Biochemist: What surface of our target, a CENP-V/GFA domain-containing protein from Pseudomonadota, does this nanobody cover?

Structural biologist: Mainly a short helix and the strand that follows it, along with the N-terminus and nearby loops. The structures and binding effects we discuss are all computed predictions, not experimental findings.

Biochemist: The target sequence is: MTDQIATGSCQCGKIRYSLLAPSRELHHCHCSMCRKCHASMFGTYATIQREYFLLEEGKEHLTTHLTTSDVHRHFCSGCGAHIYIDVDWEPDLVWFTPGTIDTGHPQHPVETERHIWVGSKNPLYSITGDLPKHEEFD

The starting nanobody is: QVQLQESGGGLVQAGGSLRLSCAASAATIEFYIMGWYRQAPGKERAAAAAATSDGRTFAADSVKGRFTISRDNAKNTVYLQMNSLKPEDTAVYYCAAEETYSIDWKYWGQGTQVTVSS

Folding the sequences together gives this model.
């Protein structure tokens, strides 16, 4: 038996990963760096302990872009899909993109779902629903 | 800094079994994520099985129920028990190790060939 609870991949399929444990939380980030890196109104991430984020295939197709504060953003060199972020001051954690999940679920506690950095939200987008809204990370 | 050496590959008939061994040196494997990757001709290297330092395991869908990873920290060795082998399991199998705060599989053995004849 395996402890795999979810799988994901980039759009072209060259990069594949598995989640081996529940994620800590899930958030929708409205900061300008996340919006620009994803070419989207916000970026969605879930947080997992690094050792539970297994890169199954395609490590050689990852490219890294460094944004401020030693934040490393990893994306597919072939199709541009962003897969995960790691940061120098949190070496035990990975923020992966649940939009790339193919099967399963991150199994994060539902009460952790929230919008962050909402003060930087793009004015063309209106947040709907009842999720908490935070001005900063928490 | 950990060094890895695979053994146990070879030629086997379909339906047979093999056990691969990966002996580690220069560091203990207790706090490493250990994995077995394989590369078939013309394909990219992909994980077949892996084990976290705290004992969580992964097996690829194509090998679930047939392959079992295990480790013996006292012998500093990781095993892959491969049962009900199929011709599509033919590949070079690589032992890999990674520190628990990294996901970039940094340490690799030289590989061992497994060939499954029909």
């Amino acid at each position: 038996m395996t402890d795999q609870i979810a799988t994901g991949s980039c759009q072209c399929g060259k990069i594949r990963y598995s989640l081996l444990a529940p994620s800590r939380e899930l958030h929708h980030c409205h900061c300008s760096m996340c919006r620009k890196c994803h070419a989207s109104m916000f970026g969605t991430y879930a947080t997992i302990q690094r050792e539970y984020f297994l890169l199954e295939e395609g490590k050689e197709h990852l490219t890294t872009h460094l944004t401020t504060s030693d934040v490393h953003r990893h994306f597919c060199s072939g199709c541009g899909a962003h897969i995960y972020i790691d940061v120098d001051w949190e070496p035990d954690l990975v923020w992966f993109t649940p939009g790339t999940i193919d099967t399963g679920h991150p199994q994060h506690p539902v009460e952790t779902e929230r919008h962050i950095w909402v003060g930087s939200k793009n004015p063309l987008y209106s947040i709907t629903g009842d999720l908490p809204k935070h001005e900063e990370f928490d | 800094q950990v060094q890895l050496q695979e053994s146990g590959g070879g030629l086997v008939q379909a339906g047979g079994s093999l056990r691969l061994s990966c002996a580690a040196s220069a560091a203990t494997i207790e706090f490493y994520i250990m994995g077995w990757y394989r590369q078939a001709p013309g394909k990219e290297r992909a994980a077949a099985a892996a084990a976290t330092s705290d004992g969580r395991t992964f097996a690829a869908d194509s090998v679930k129920g047939r392959f079992t990873i295990s480790r013996d920290n006292a012998k500093n060795t990781v095993y892959l028990q491969m049962n009900s082998l199929k011709p599509e399991d033919t590949a070079v199998y690589y032992c890999a190790a990674e520190e628990t705060y990294s996901i970039d599989w940094k340490y690799w053995g030289q590989g061992t060939q497994v060939t499954v004849s029909s």

Numbering is sequential along each chain, not by an antibody scheme. The first mutant combines R56E and Y101F. Binder R56 lies against target D3, A21 and Y52 and hydrogen-bonds to the L20 backbone. Binder Y101 rests on target P91, its backbone bonding to R50. Is this pair predicted to make a better binder?

Structural biologist: No, a far worse one, with no reliable placement on the target. Putting a negative charge beside target D3 may be costly, but the two mutations can't be separated.

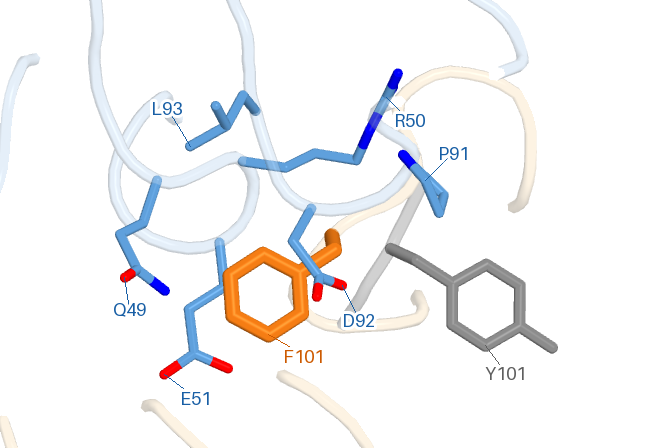
Y101F overlaid on the earlier pose, with the old side chain gray, the new one orange and target residues, including R50, P91 and D92, blue. Throughout, dashed lines are the polar contacts of just the one model drawn; the text follows the consensus of the predictions, so the two can differ.

Biochemist: Binder S102 only grazes target R50. Is S102V expected to be neutral for binding?

Structural biologist: Yes, about neutral, so the incumbent stays. Valine also just brushes R50, and presumably has little to gain there.

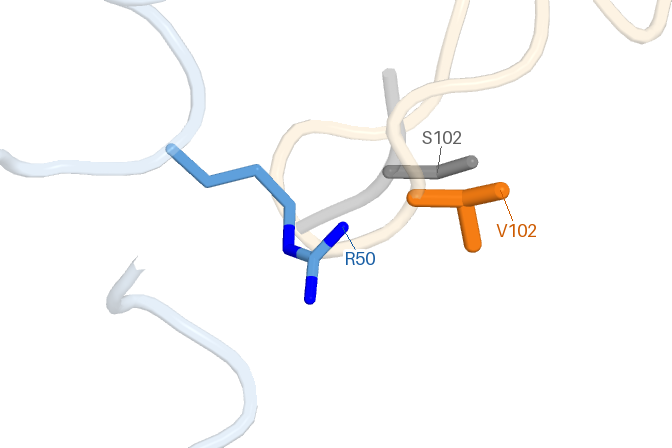
S102V beside target R50.

Biochemist: Binder A50 sits on target L54, and binder D104 forms a salt bridge with target K59. Does A50G with D104E favour or disfavour predicted binding?

Structural biologist: It strongly disfavours it. No trustworthy complex emerges, so there are no contacts to explain why. Glycine may give up packing, or the longer glutamate may misplace the charge.

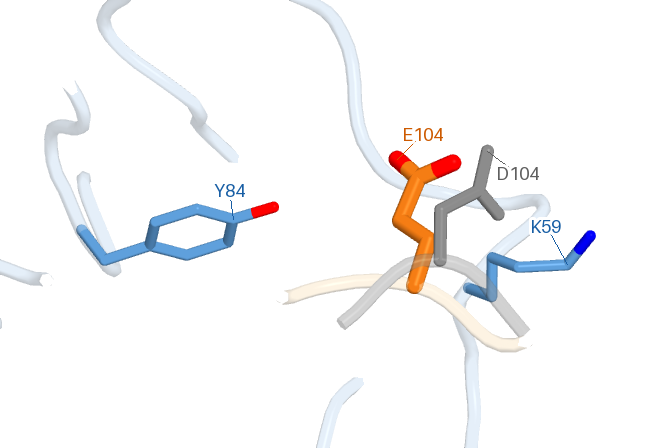
D104E overlaid on the earlier pose, near target K59 and Y84.

Biochemist: Next come T52R and Y101L. Binder T52 touches target E51 and Y52, while binder Y101 meets target R50 and P91. Is this mutant modelled as a stronger or weaker binder than the incumbent?

Structural biologist: Much weaker, again without a dependable binding arrangement. Arginine may be too large for the threonine's space, though the leucine could also be responsible.

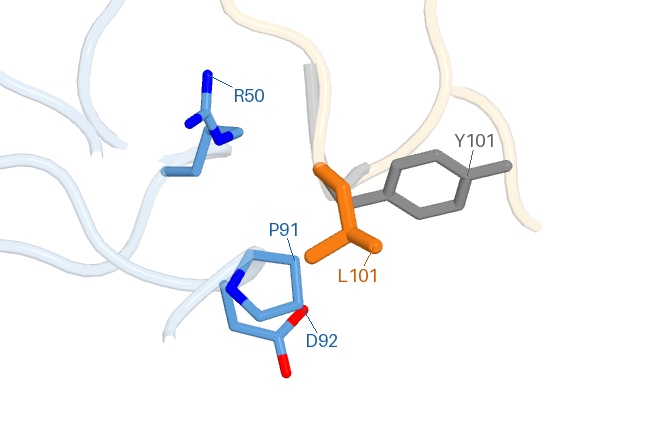
Y101L overlaid on the earlier pose, near target R50, P91 and D92.

Biochemist: Now take E98R with Y101T. Binder E98 has no consistent target contact, and Y101 has those we just described. Which better describes the prediction, a stronger binder or a weaker one?

Structural biologist: A far stronger binder, and it becomes the incumbent. Binder R98 hydrogen-bonds to the backbone of target R50 and F53, while T101 keeps the backbone bond to R50 but leaves P91. Elsewhere, binder T57 adds a bond to target D3, and target Q4 engages binder F58 and A59 while losing its bond to K64. Arginine can donate hydrogen bonds to carbonyls, as glutamate cannot, and probably suits this acidic surface, but this mutant alone can't divide the credit.

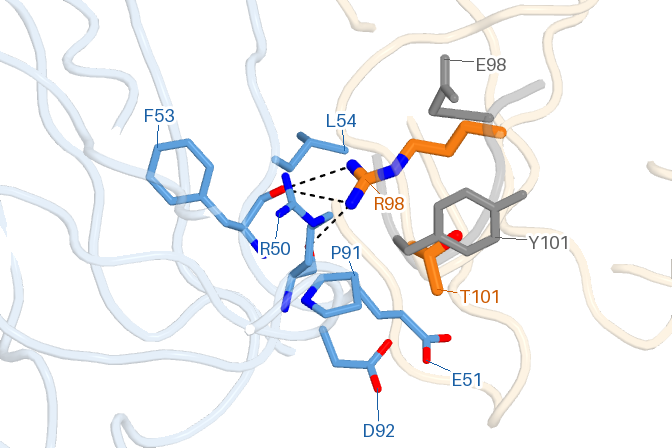
E98R and Y101T with target R50, E51, F53 and P91.

Biochemist: Binder S53 hydrogen-bonds to target E51 through both backbone and side chain. Does S53D make a better binder in the predictions?

Structural biologist: No, a far worse one. Both bonds vanish, and the aspartate sits close to the negative E51. Repulsion probably disturbs CDR2, since binder T52, D54 and R56 also lose packing on target E51, Y52 and A21, respectively.

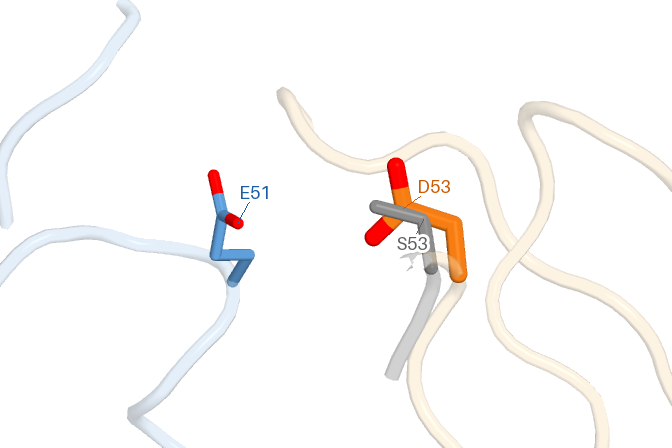
S53D beside target E51.

Biochemist: Binder T101 has its backbone bond to target R50, and binder I103 nestles among target R50, F53, L55 and Y84. Is T101A with I103V computed to be neutral?

Structural biologist: No, it's detrimental. Alanine loses the bond and only skims target R50, P91 and D92, while valine retains R50 and Y84 but lets go of F53 and L55. Trimming either side chain could loosen CDR3.

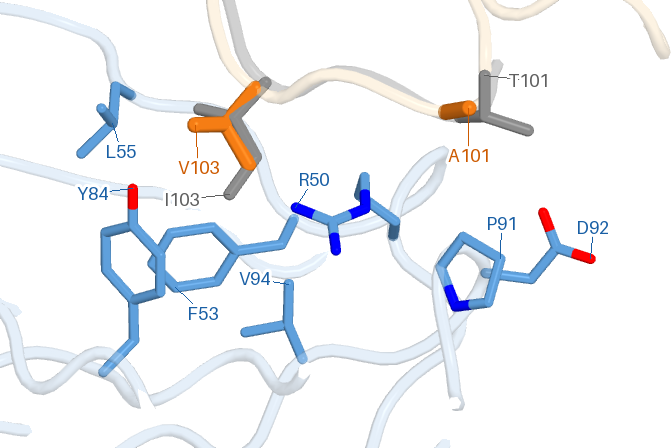
T101A and I103V with target R50, F53, L55, Y84 and P91.

Biochemist: Back to binder S102 and its glancing contact with target R50. Would you expect S102W to favour or disfavour binding?

Structural biologist: It's predicted to disfavour it heavily. Tryptophan hardly touches R50 either, so the contacts don't explain this. Since valine is tolerated, the much larger ring may upset the loop's shape.

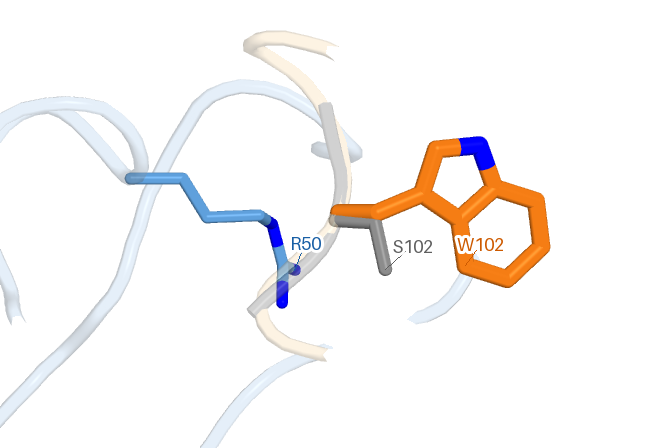
S102W beside target R50.

Biochemist: R56Y replaces the arginine that contacts target D3, A21, Y52 and the L20 backbone. Is predicted binding stronger or weaker than the incumbent's?

Structural biologist: Weaker. Tyrosine lies against L20, A21 and Y52, but loses the hydrogen bond and the D3 contact. Binder T52 and S53 also lose their hold on target E51. A ring apparently can't replace arginine's charge and bonding geometry.

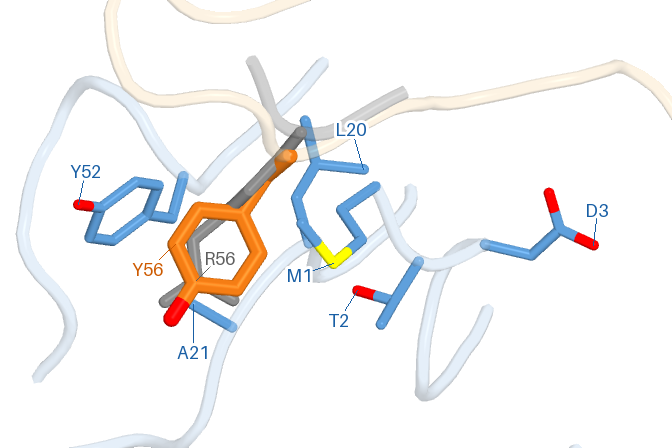
R56Y among target D3, L20, A21 and Y52.

Biochemist: Binder R98 bonds to the backbone of target R50 and F53. Is the R98K mutant better described as a stronger binder or a weaker one?

Structural biologist: A weaker one, as modelled. Lysine loses those bonds and merely brushes target L54, and binder E44 loses its bond to target H61. Positive charge alone seems insufficient: arginine's broad guanidinium group can bridge separate carbonyls.

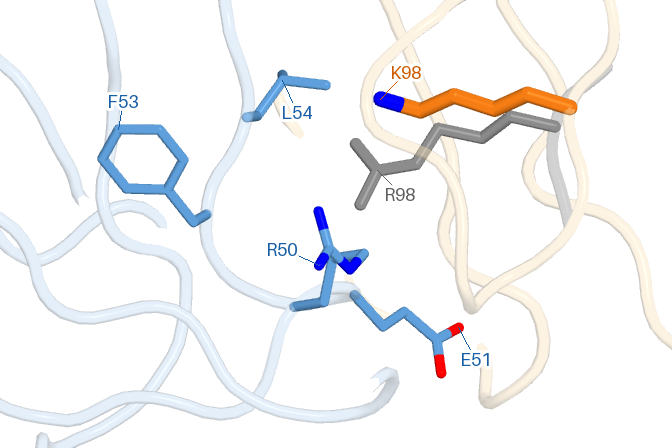
R98K with target R50, E51, F53 and L54.

Biochemist: In CDR1, binder I33 leans on target E51. Does I33V make this a better binder?

Structural biologist: Yes, it's predicted to, and it is carried forward. Valine still touches E51, whose backbone now bonds to binder R98 and T100. Binder T101 gains packing on target P91, although binder I103 loses target R50 and L55. The smaller side chain may let CDR3 settle around E51.

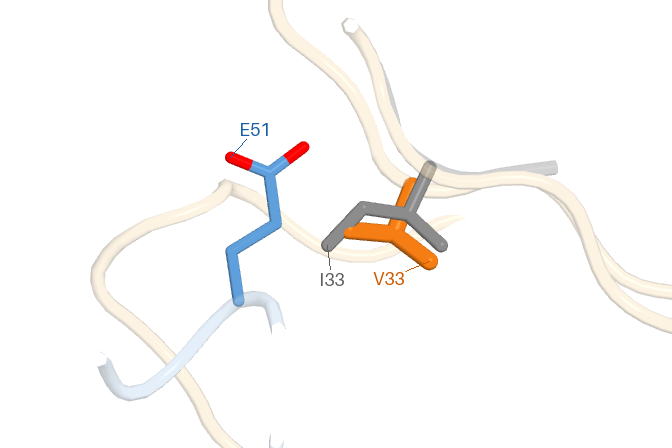
I33V beside target E51.

Biochemist: Consider V33P with R56Q. Binder V33 touches target E51, and R56 still holds target D3, L20, A21 and Y52. Is the pair neutral for predicted binding?

Structural biologist: No, it's highly detrimental. Proline keeps the E51 contact, but glutamine scarcely reaches L20, and the nanobody shifts on the target. Hydrogen bonds from binder T57, A59 and R98 to target D3, Q4 and R50, respectively, are lost. Removing the arginine is a plausible cause, though proline may also distort the backbone.

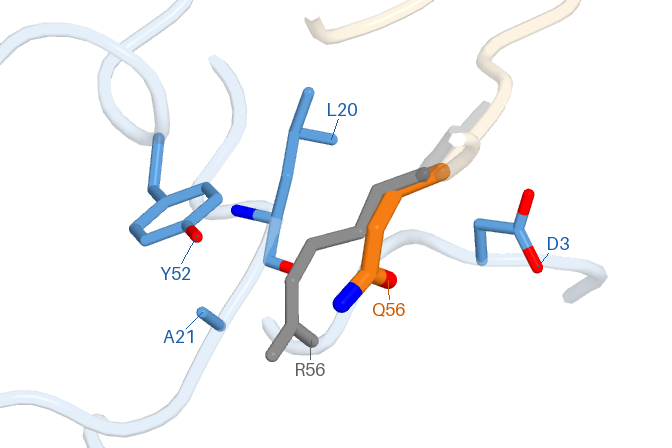
R56Q with target D3, L20, A21 and Y52.

Biochemist: Binder T101 now rests on target P91 as well as bonding to R50. Does T101V favour or disfavour binding?

Structural biologist: It disfavours it in the prediction. The backbone bond survives but the P91 contact goes, even as binder I103 regains target R50 and L55. Valine is about threonine's size, so the hydroxyl may suit these polar surroundings better than a methyl.

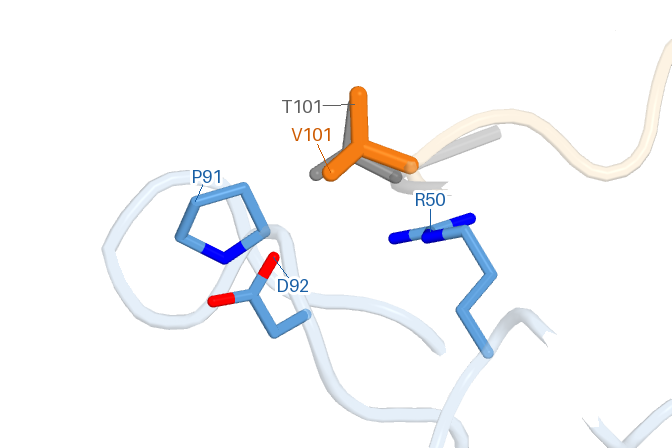
T101V near target R50, P91 and D92.

Biochemist: In the incumbent, binder I103 contacts target F53, Y84 and V94. Is the mutant with I103V alone a stronger or weaker binder?

Structural biologist: Weaker, by prediction. Valine touches target R50, F53, L55 and Y84, but not V94. Binder R98 loses its bond to target R50, T101 comes off target P91, and target Q4 trades its bond with binder A59 for one with K64. Isoleucine's extra carbon probably helps seat the loop. This could also explain the earlier loss alongside T101A.

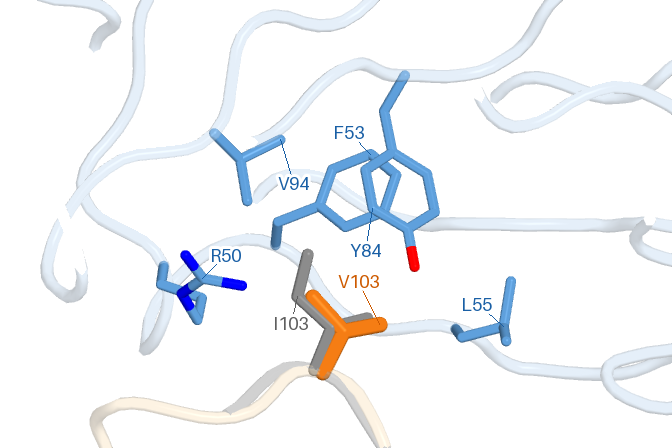
I103V among target R50, F53, L55, Y84 and V94.

Biochemist: Binder W105 lies on target L54. Which better describes the W105F mutant, stronger or weaker than the incumbent?

Structural biologist: A stronger predicted binder, and the new incumbent. Phenylalanine keeps the L54 contact, while binder I103 regains target R50 and L55. The smaller ring may let the neighbouring loop fit more closely.

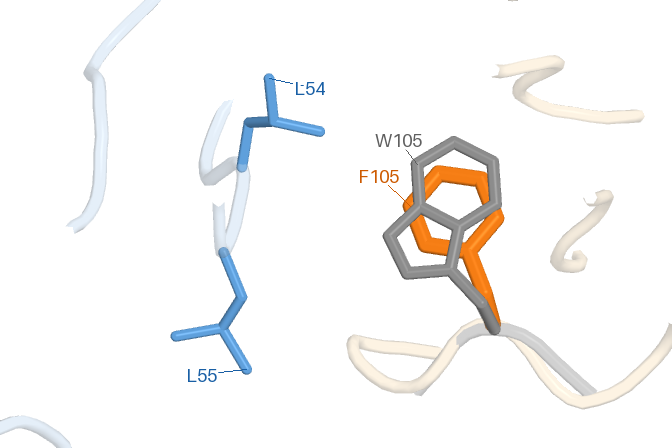
W105F beside target L54 and L55.

Biochemist: Which design comes out best overall?

Structural biologist: The one carrying I33V, E98R, Y101T and W105F. Its complex is confidently modelled, and it is predicted to bind far better than the start.

Its sequence is: QVQLQESGGGLVQAGGSLRLSCAASAATIEFYVMGWYRQAPGKERAAAAAATSDGRTFAADSVKGRFTISRDNAKNTVYLQMNSLKPEDTAVYYCAARETTSIDFKYWGQGTQVTVSS

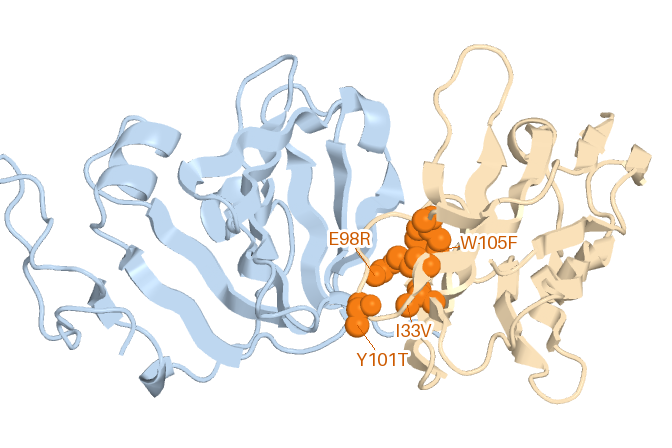
The final complex, with the target pale blue, the binder pale orange and side chains that differ from the start as orange spheres.

Biochemist: So what does this target want from a binder?

Structural biologist: The predictions favour hydrogen bonds and closely fitted packing along target R50 to L55. On the binder, that means arginine at 98 to reach backbone carbonyls, serine at 53 to bond with target E51, and arginine at 56 to span target D3, L20 and Y52. Threonine suits binder position 101, and isoleucine at 103 fills the patch around target F53, Y84 and V94. Somewhat smaller hydrophobic side chains, valine and phenylalanine, are preferred at binder positions 33 and 105. Binder Y37, A47, T57 and F58 also carry the interface, though no mutant tests them.

The predictions argue against an acid at binder position 53, lysine at 98, tyrosine at 56, valine at 101 or 103, and tryptophan at 102. Matching a side chain's charge or size isn't enough here when its shape or hydrogen bonding changes.